Designing a nanobody against bacterial holo-[acyl-carrier-protein] synthase

The starting design is a 125-residue nanobody that sits on a largely helical patch of its target, bacterial holo-[acyl-carrier-protein] synthase, using all three of its binding loops (CDRs). Every structure and outcome here is a computer prediction, and none has been measured.

Target sequence: MNIGIDIIEVARIELSHAKYGRKFLERVLTDSEIAYCLSKSNPFESIAARFACKEAIGKALGTGISKDFGFHSVEISNDKFGKPVVKVRGKVKGLLRKKIHLSLSHTHDYAVAVAVIEP

Starting nanobody: QVQLVESGGGSVQAGGSLRLSCAASGSTSGIFKVGWFRQAPGKEREGVAALYPGNGFAYYADSVKGRFTVSLDNAKNTVYLQMNSLKPEDTALYYCAARDLSRVLRRPSGSYDYWGQGTQVTVSA

A model of the two together, with the target as the first chain:
């Protein structure tokens, strides 16, 4: 499988943060992702989008979030035009020298992400 | 039921400060999120700041970051909005709003269950 999609309710991200605080953020995001998202005027939309991106990549790999591909296996950032960019952290089977394309969108209520890994 | 009453509005010159209060009464133990909003005449209501009473986390609109601070006094069931370095474009009717934990997954993430009547802030040049 080289394509994955994920959708997440922003409210579920809010609830997880309300319950577990920064520990939740550290579990699902890198330090730089946390700093970026918390700087935004609506941080939970940005957090939900990154969560959906990582889930989508895991689905495209066929592993899901697992010991082989975790939330810290990639880091999502934005280029100067706002386009999402994936940085692979370390060596991940299935991503070595592969092009990953991301698209994401969100409303106040939902974030959705699509990941395509080129053969 | 939760009732929210804002106070502390008024007129100030640009560069001045005001502290708004949002006093909550009624069944307040379920309040999950408190937001501050503002609306100038002829404009859409916009979010200014939010606070999660359970863990103290707060976030702000870009237009007010570094100038506004939200805080909570649990003993008084009151949320404050400290507004510093005020500008004429901060002139608006300011509202507080609260979101109930029991309804969070039954309603849109950006919606609020209880609203105050508002307090006017006017910043002159």
């Amino acid at each position: 499988m080289n394509i994955g999609i994920d959708i997440i309710e922003v409210a579920r991200i809010e609830l997880s943060h309300a319950k577990y605080g920064r520990k939740f953020l550290e579990r699902v995001l890198t330090d730089s992702e946390i700093a970026y998202c918390l700087s935004k005027s609506n941080p939970f939309e940005s957090i939900a989008a990154r969560f959906a991106c990582k889930e989508a990549i895991g689905k495209a790999l066929g592993t899901g979030i697992s010991k082989d591909f975790g939330f810290h296996s990639v880091e999502i950032s934005n280029d100067k035009f706002g386009k999402p960019v994936v940085k692979v952290r370390g060596k991940v089977k299935g991503l070595l020298r592969k092009k990953i394309h991301l698209s994401l969108s969100h409303t106040h209520d939902y974030a959705v992400a699509v990941a395509v890994i080129e053969p | 039921q939760v009732q929210l009453v804002e106070s502390g509005g008024g007129s100030v010159q640009a560069g001045g400060s005001l502290r708004l209060s949002c006093a909550a009464s009624g069944s307040t133990s379920g309040i999950f999120k408190v937001g501050w909003f503002r609306q100038a005449p002829g404009k859409e209501r916009e979010g200014v700041a939010a606070l999660y009473p359970g863990n103290g986390f707060a976030y702000y609109a870009d237009s007010v970051k570094g100038r506004f601070t939200v805080s909570l006094d649990n003993a008084k069931n009151t949320v404050y909005l400290q507004m510093n370095s005020l500008k004429p474009e901060d002139t608006a009717l300011y509202y507080c709003a609260a979101r109930d934990l029991s309804r969070v997954l039954r309603r849109p993430s950006g919606s609020y269950d209880y609203w105050g009547q508002g307090t006017q802030v006017t910043v002159s040049a």

Residues are numbered sequentially along each chain, not by an antibody scheme. Target E14 forms salt bridges with binder K33 and R99, and hydrogen bonds with binder Y52 and S109. In CDR2, F57 and Y59 cover the area around target P43 and F44. In CDR3, V104 and L105 lie against target L15.

Mutations are always in the binder. Each candidate is built from and compared with the working design, the best so far, which stays unchanged unless a candidate beats it.

Q: Binder Y52 hydrogen-bonds to target E14 and rests on F44, while binder N55 bonds to the backbone of target H17. What do Y52F and N55L do together?

A: Predicted affinity falls sharply, and no reliable binding pose emerges. Neither new side chain can form a hydrogen bond, which may matter, but their effects cannot be separated.

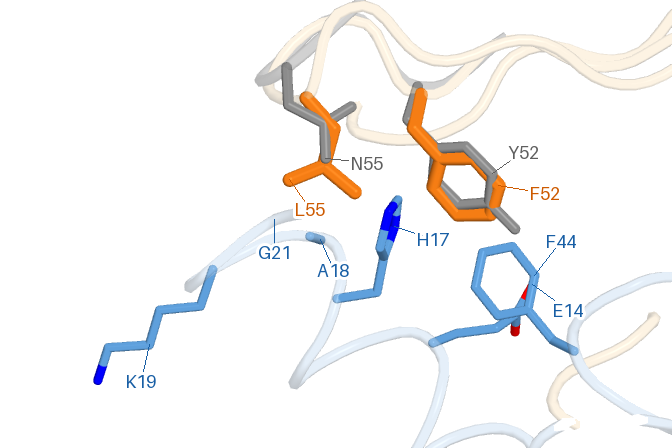
Y52F and N55L overlaid on the earlier pose near target E14, H17 and F44, with old side chains gray, new ones orange and target residues blue. Here and below, any dashes link polar atoms that lie close in one sampled model; the discussion ignores those that don't recur across predictions.

Q: Binder L101 grazes target L15, binder S102 has no steady contact, and binder P108 brushes target D109. How does L101V with S102L and P108G fare?

A: It is expected to be a much weaker binder, with no dependable placement on the target. Such light contacts do not explain the loss, though CDR3 may change shape.

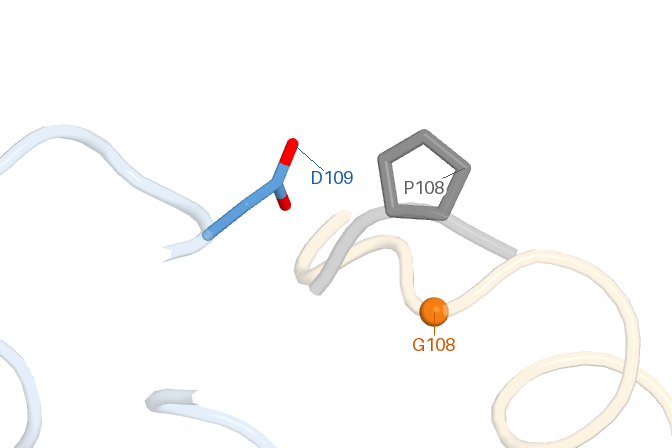
P108G beside target D109.

Q: Binder F57 lies against target H17, L38, P43 and F44. Binder S109 touches target V10 and hydrogen-bonds to E14 and, through its backbone, D109. What follows from F57R and S109N?

A: The pair is predicted to be strongly deleterious, and the pose becomes uncertain. Arginine may suit the mostly nonpolar patch poorly, or asparagine may crowd position 109.

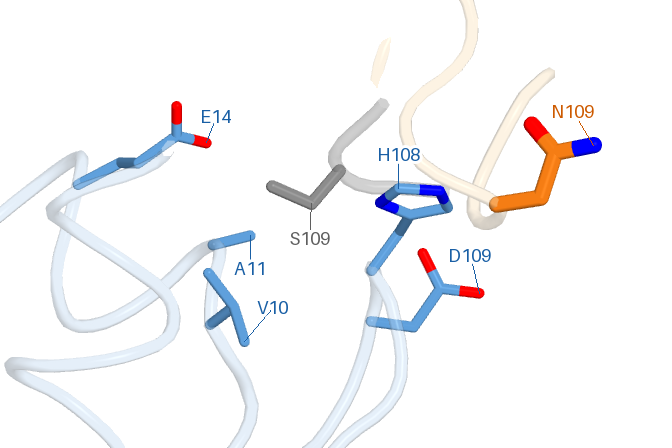
S109N overlaid on the earlier pose near target V10, E14 and D109.

Q: Binder Y59 covers target S41, N42, P43 and F44, and binder S109 sits by target V10, E14 and D109. What about Y59R with S109D?

A: Predicted affinity drops steeply, with no convincing pose. Losing a flat ring and bringing a negative charge toward the target's acidic residues are both plausible causes.

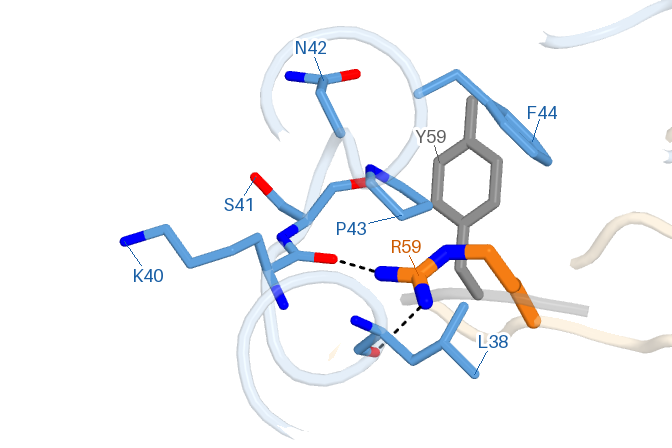
Y59R near target S41, N42, P43 and F44.

Q: Binder L101 only just reaches target L15. What does L101F do alone?

A: This candidate is expected to be a weaker binder. The ring still only grazes target L15. Binder S109 gains a bond to the target H108 backbone but loses the one to E14, and binder L105 leaves target L15. The extra bulk probably displaces the loop.

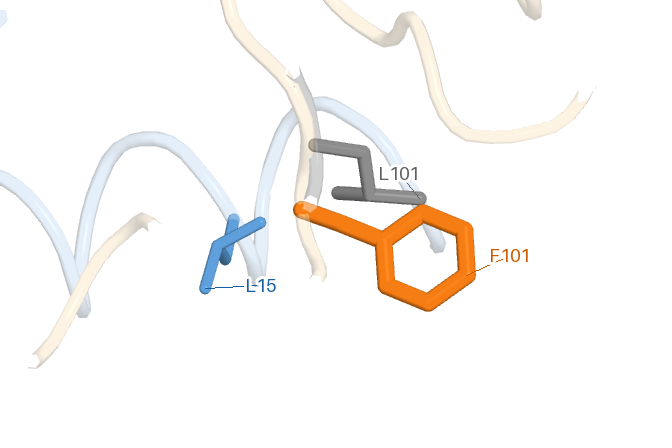
L101F beside target L15.

Q: Binder Y52 bonds to target E14 and touches F44, while binder R103 makes no steady contact. How do Y52F and R103N fare?

A: They are predicted to be beneficial, and both enter the working design. Binder F52 packs against target E14, A18 and F44, and binder N103 stays out of steady contact. Binder P108 reaches target E9, though binder F32, L105 and S109 lose contacts with target A18, L15 and E14, respectively. Packing may compensate for the missing hydroxyl, but neither mutation can be credited alone.

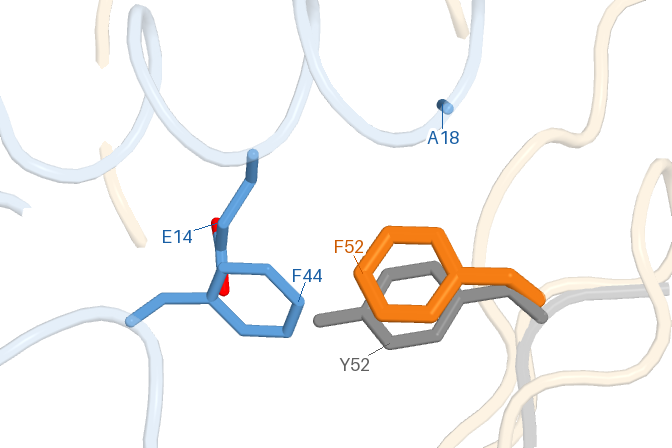
Y52F among target E14, A18 and F44.

Q: Binder V34 has no steady contact, binder V104 rests on target L15, and binder S109 now just brushes target A11. What happens with V34M, V104T and S109A?

A: A large fall in affinity is predicted. Binder M34 makes no steady contact, and T104 keeps its place on target L15. Binder A109 touches target V10 and A11 and bonds to D109 through its backbone, while binder G110 loses its own backbone bond there. The cause is unclear, but a polar threonine against leucine or a bulkier residue at 34 could contribute.

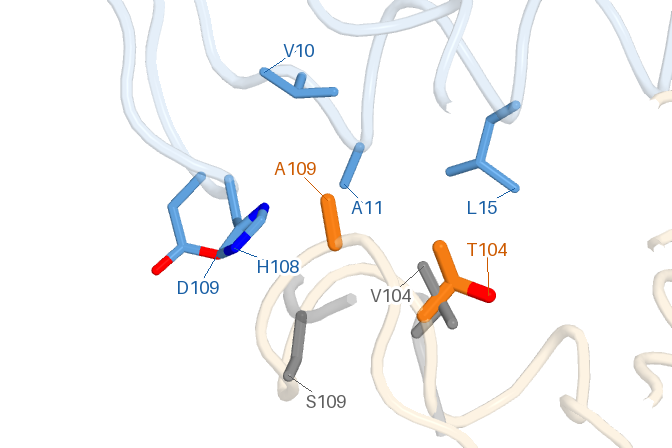
S109A and V104T near target V10, A11, L15 and D109, with the old binder overlaid on the new pose.

Q: Binder F52 contacts target E14, A18 and F44, while binder G54 and S102 have no steady partners. What is the effect of F52Y, G54A and S102P?

A: The combination is predicted to be about neutral and is not kept. Binder Y52 regains the hydrogen bond to target E14, binder A54 grazes target A18, and binder P102 makes no steady contact. Gains and losses elsewhere may cancel, and either ring seems workable at 52.

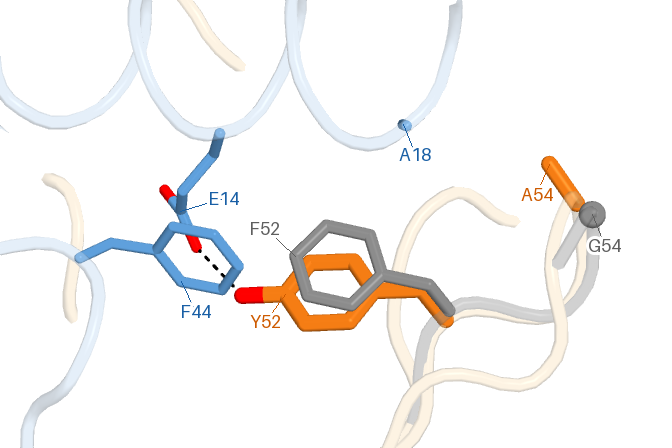
F52Y and G54A near target E14, A18 and F44.

Q: Binder L101 still makes only glancing contact with target L15. What does L101V do alone?

A: Predicted affinity rises, and V101 joins the working design. Valine packs against target L15, while binder F32 regains target A18 and binder F52 reaches target H17. Since phenylalanine does worse here, a compact side chain probably lets the loops settle more closely. The earlier loss with L101V therefore likely involves its companion mutations.

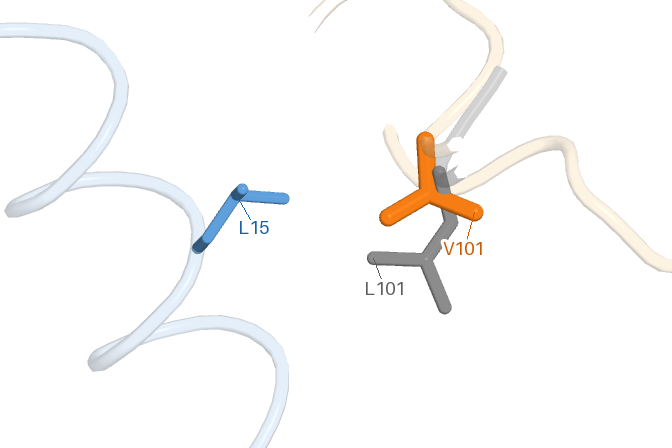
L101V beside target L15.

Q: Binder V104 touches target L15, binder P108 rests on target E9, and binder S109 skims target A11 and D109. How do V104A, P108G and S109A fare?

A: The result is expected to be a stronger binder and becomes the working design. Binder A104 retains target L15, and binder G108 brushes target A11 and D109. Binder A109 packs against target V10 and bonds to D109 through its backbone, while binder L105 gains target A11 and R12. Smaller residues may let CDR3 fit better. P108G and S109A also appear in losing candidates, so context seems to matter.

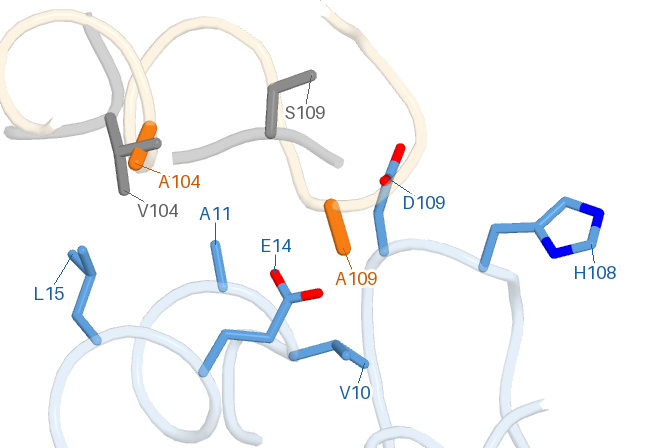
S109A and V104A near target V10, L15 and D109, with the old binder overlaid on the new pose.

Q: Binder F32 lies on target L15 and A18, and binder F52 on target E14, H17, A18 and F44. The binder G110 backbone bonds to target D109. What do F32Y, F52Y and G110I do?

A: Together they are predicted to be highly deleterious. Both tyrosines lose target A18, although binder Y52 bonds to target E14. Binder I110 touches target H108 but lacks the backbone bond, and binder A109 leaves target V10. With Y52 tolerated earlier, suspicion falls more on the other mutations, especially the bulky replacement for glycine.

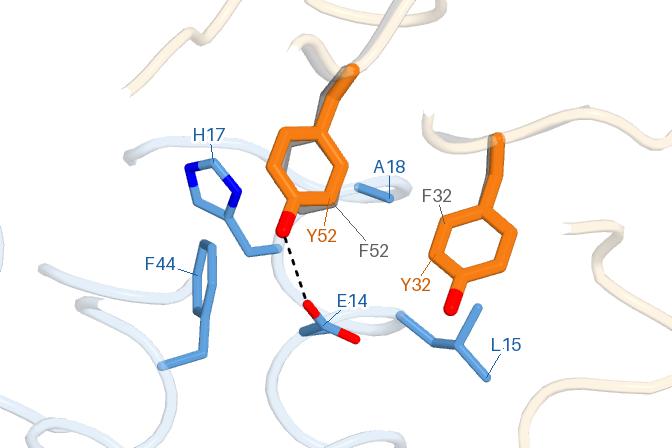
F52Y and F32Y near target E14, L15, A18 and F44.

Q: Binder F52 sits among target E14, H17, A18 and F44, binder N55 bonds to the target H17 backbone, and binder A104 touches target L15. What about F52H, N55I and A104Y?

A: Predicted affinity falls a long way. Binder H52 bonds to target E14 and H17, binder I55 trades its bond for packing on target H17 and A18, and binder Y104 spreads over target A11, R12 and L15. However, binder R99 loses its salt bridge to target E14, which may outweigh the new contacts.

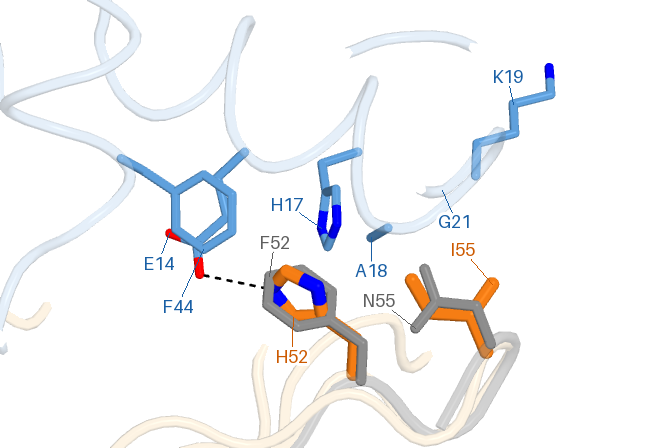
F52H and N55I near target E14, H17, A18 and F44.

Q: Binder Y59 rests on target S41, P43 and F44. What does Y59E do alone?

A: A far weaker binder is expected. Glutamate still touches target P43 and F44, but its negative charge lies close to that of target E14. Repulsion probably adds to the cost of losing the ring.

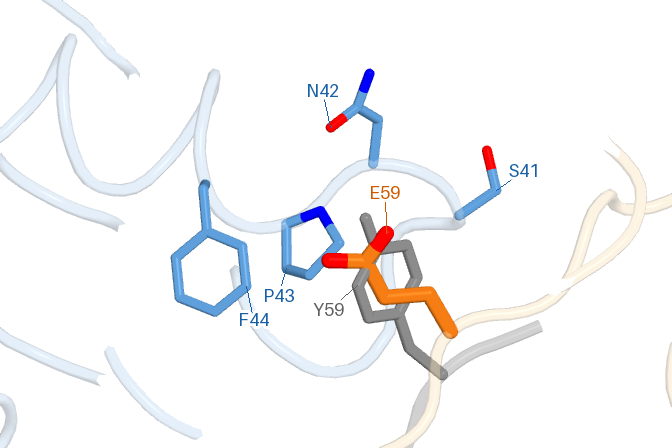
Y59E near target S41, P43 and F44.

Q: Binder F32 contacts target L15 and A18, and binder A109 touches target V10 with a backbone bond to D109. How does F32Y with A109P fare?

A: The pair is predicted to be deleterious. Binder Y32 adds a hydrogen bond to target E14, and binder P109 packs against target V10, H108 and D109. Both binder 109 and G110 lose their backbone bonds to target D109. Proline has no backbone NH to donate, making it the likelier cause.

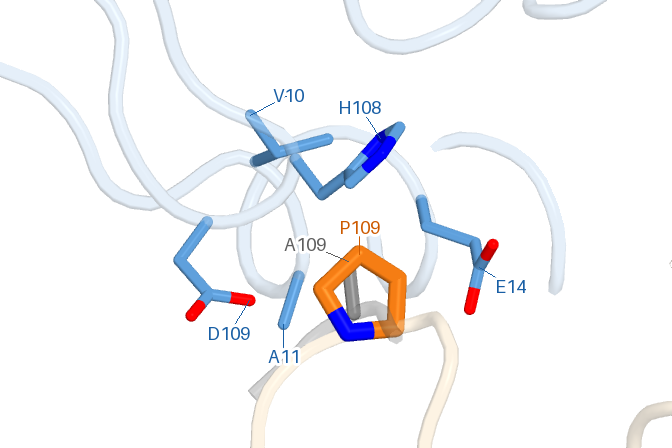
A109P near target V10, H108 and D109.

Q: Binder K33 forms a salt bridge with target E14, binder F52 packs between target E14 and F44, and binder N55 bonds to the target H17 backbone. What follows from K33R, F52I and N55F?

A: Predicted affinity plunges, leaving no trustworthy pose. Arginine keeps the charge but changes its geometry, 52 loses its ring, and 55 loses its hydrogen-bonding group. Any of these could be responsible.

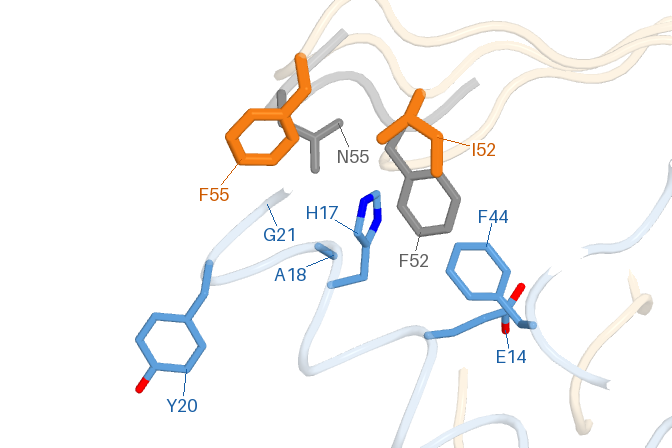
F52I and N55F near target E14, H17, A18 and F44.

Q: Binder Y59 covers target S41, P43 and F44, and binder L105 covers target A11, R12 and L15. What do Y59N and L105T do?

A: They are predicted to be strongly deleterious. Binder N59 bonds to the target S41 backbone and keeps P43 but loses F44, while binder T105 merely skims its surroundings. These shorter, polar side chains probably bury too little surface.

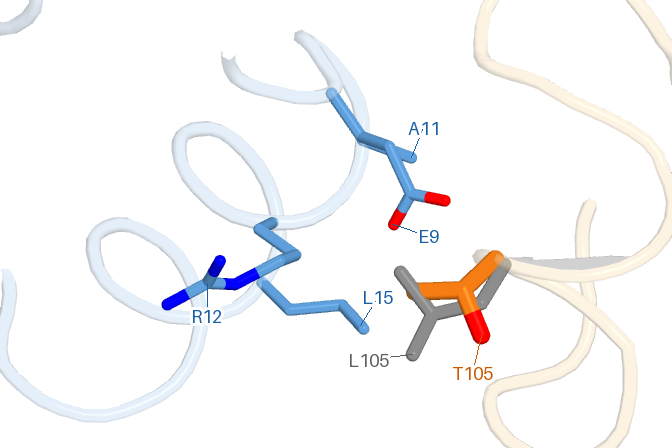
L105T near target E9, A11, R12 and L15.

The best design overall carries Y52F, L101V, R103N, V104A, P108G and S109A. It is expected to be a much stronger binder than the start, and its interface is predicted with confidence.

Final nanobody: QVQLVESGGGSVQAGGSLRLSCAASGSTSGIFKVGWFRQAPGKEREGVAALFPGNGFAYYADSVKGRFTVSLDNAKNTVYLQMNSLKPEDTALYYCAARDVSNALRRGAGSYDYWGQGTQVTVSA

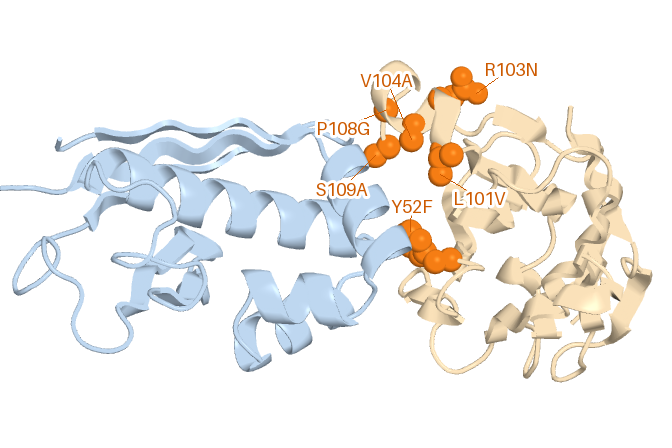
The final complex, with the target pale blue, the binder pale orange and side chains that differ from the start as orange spheres.

The predictions favor positive binder residues, K33 and R99, around target E14, and aromatic rings at binder 52, 57 and 59 around target F44. Binder F32 covers target L15 and A18, and binder L105 supplies a sizeable nonpolar side chain against target A11, R12 and L15. Binder N55 and framework K65 bond to the target backbone at H17 and S39. Every candidate replacing N55 does much worse, though always with other mutations present.

In CDR3, the predictions favor compactness: valine at 101 and, as a group, alanine at 104 and 109 with glycine at 108, keeping the backbones of 109 and G110 bonded to target D109. They disfavor a negative charge near target E14, loss of the ring at binder 59, and a large ring at binder 101. Less certainly, they argue against bulk at binder 104 or 110 and proline at binder 109.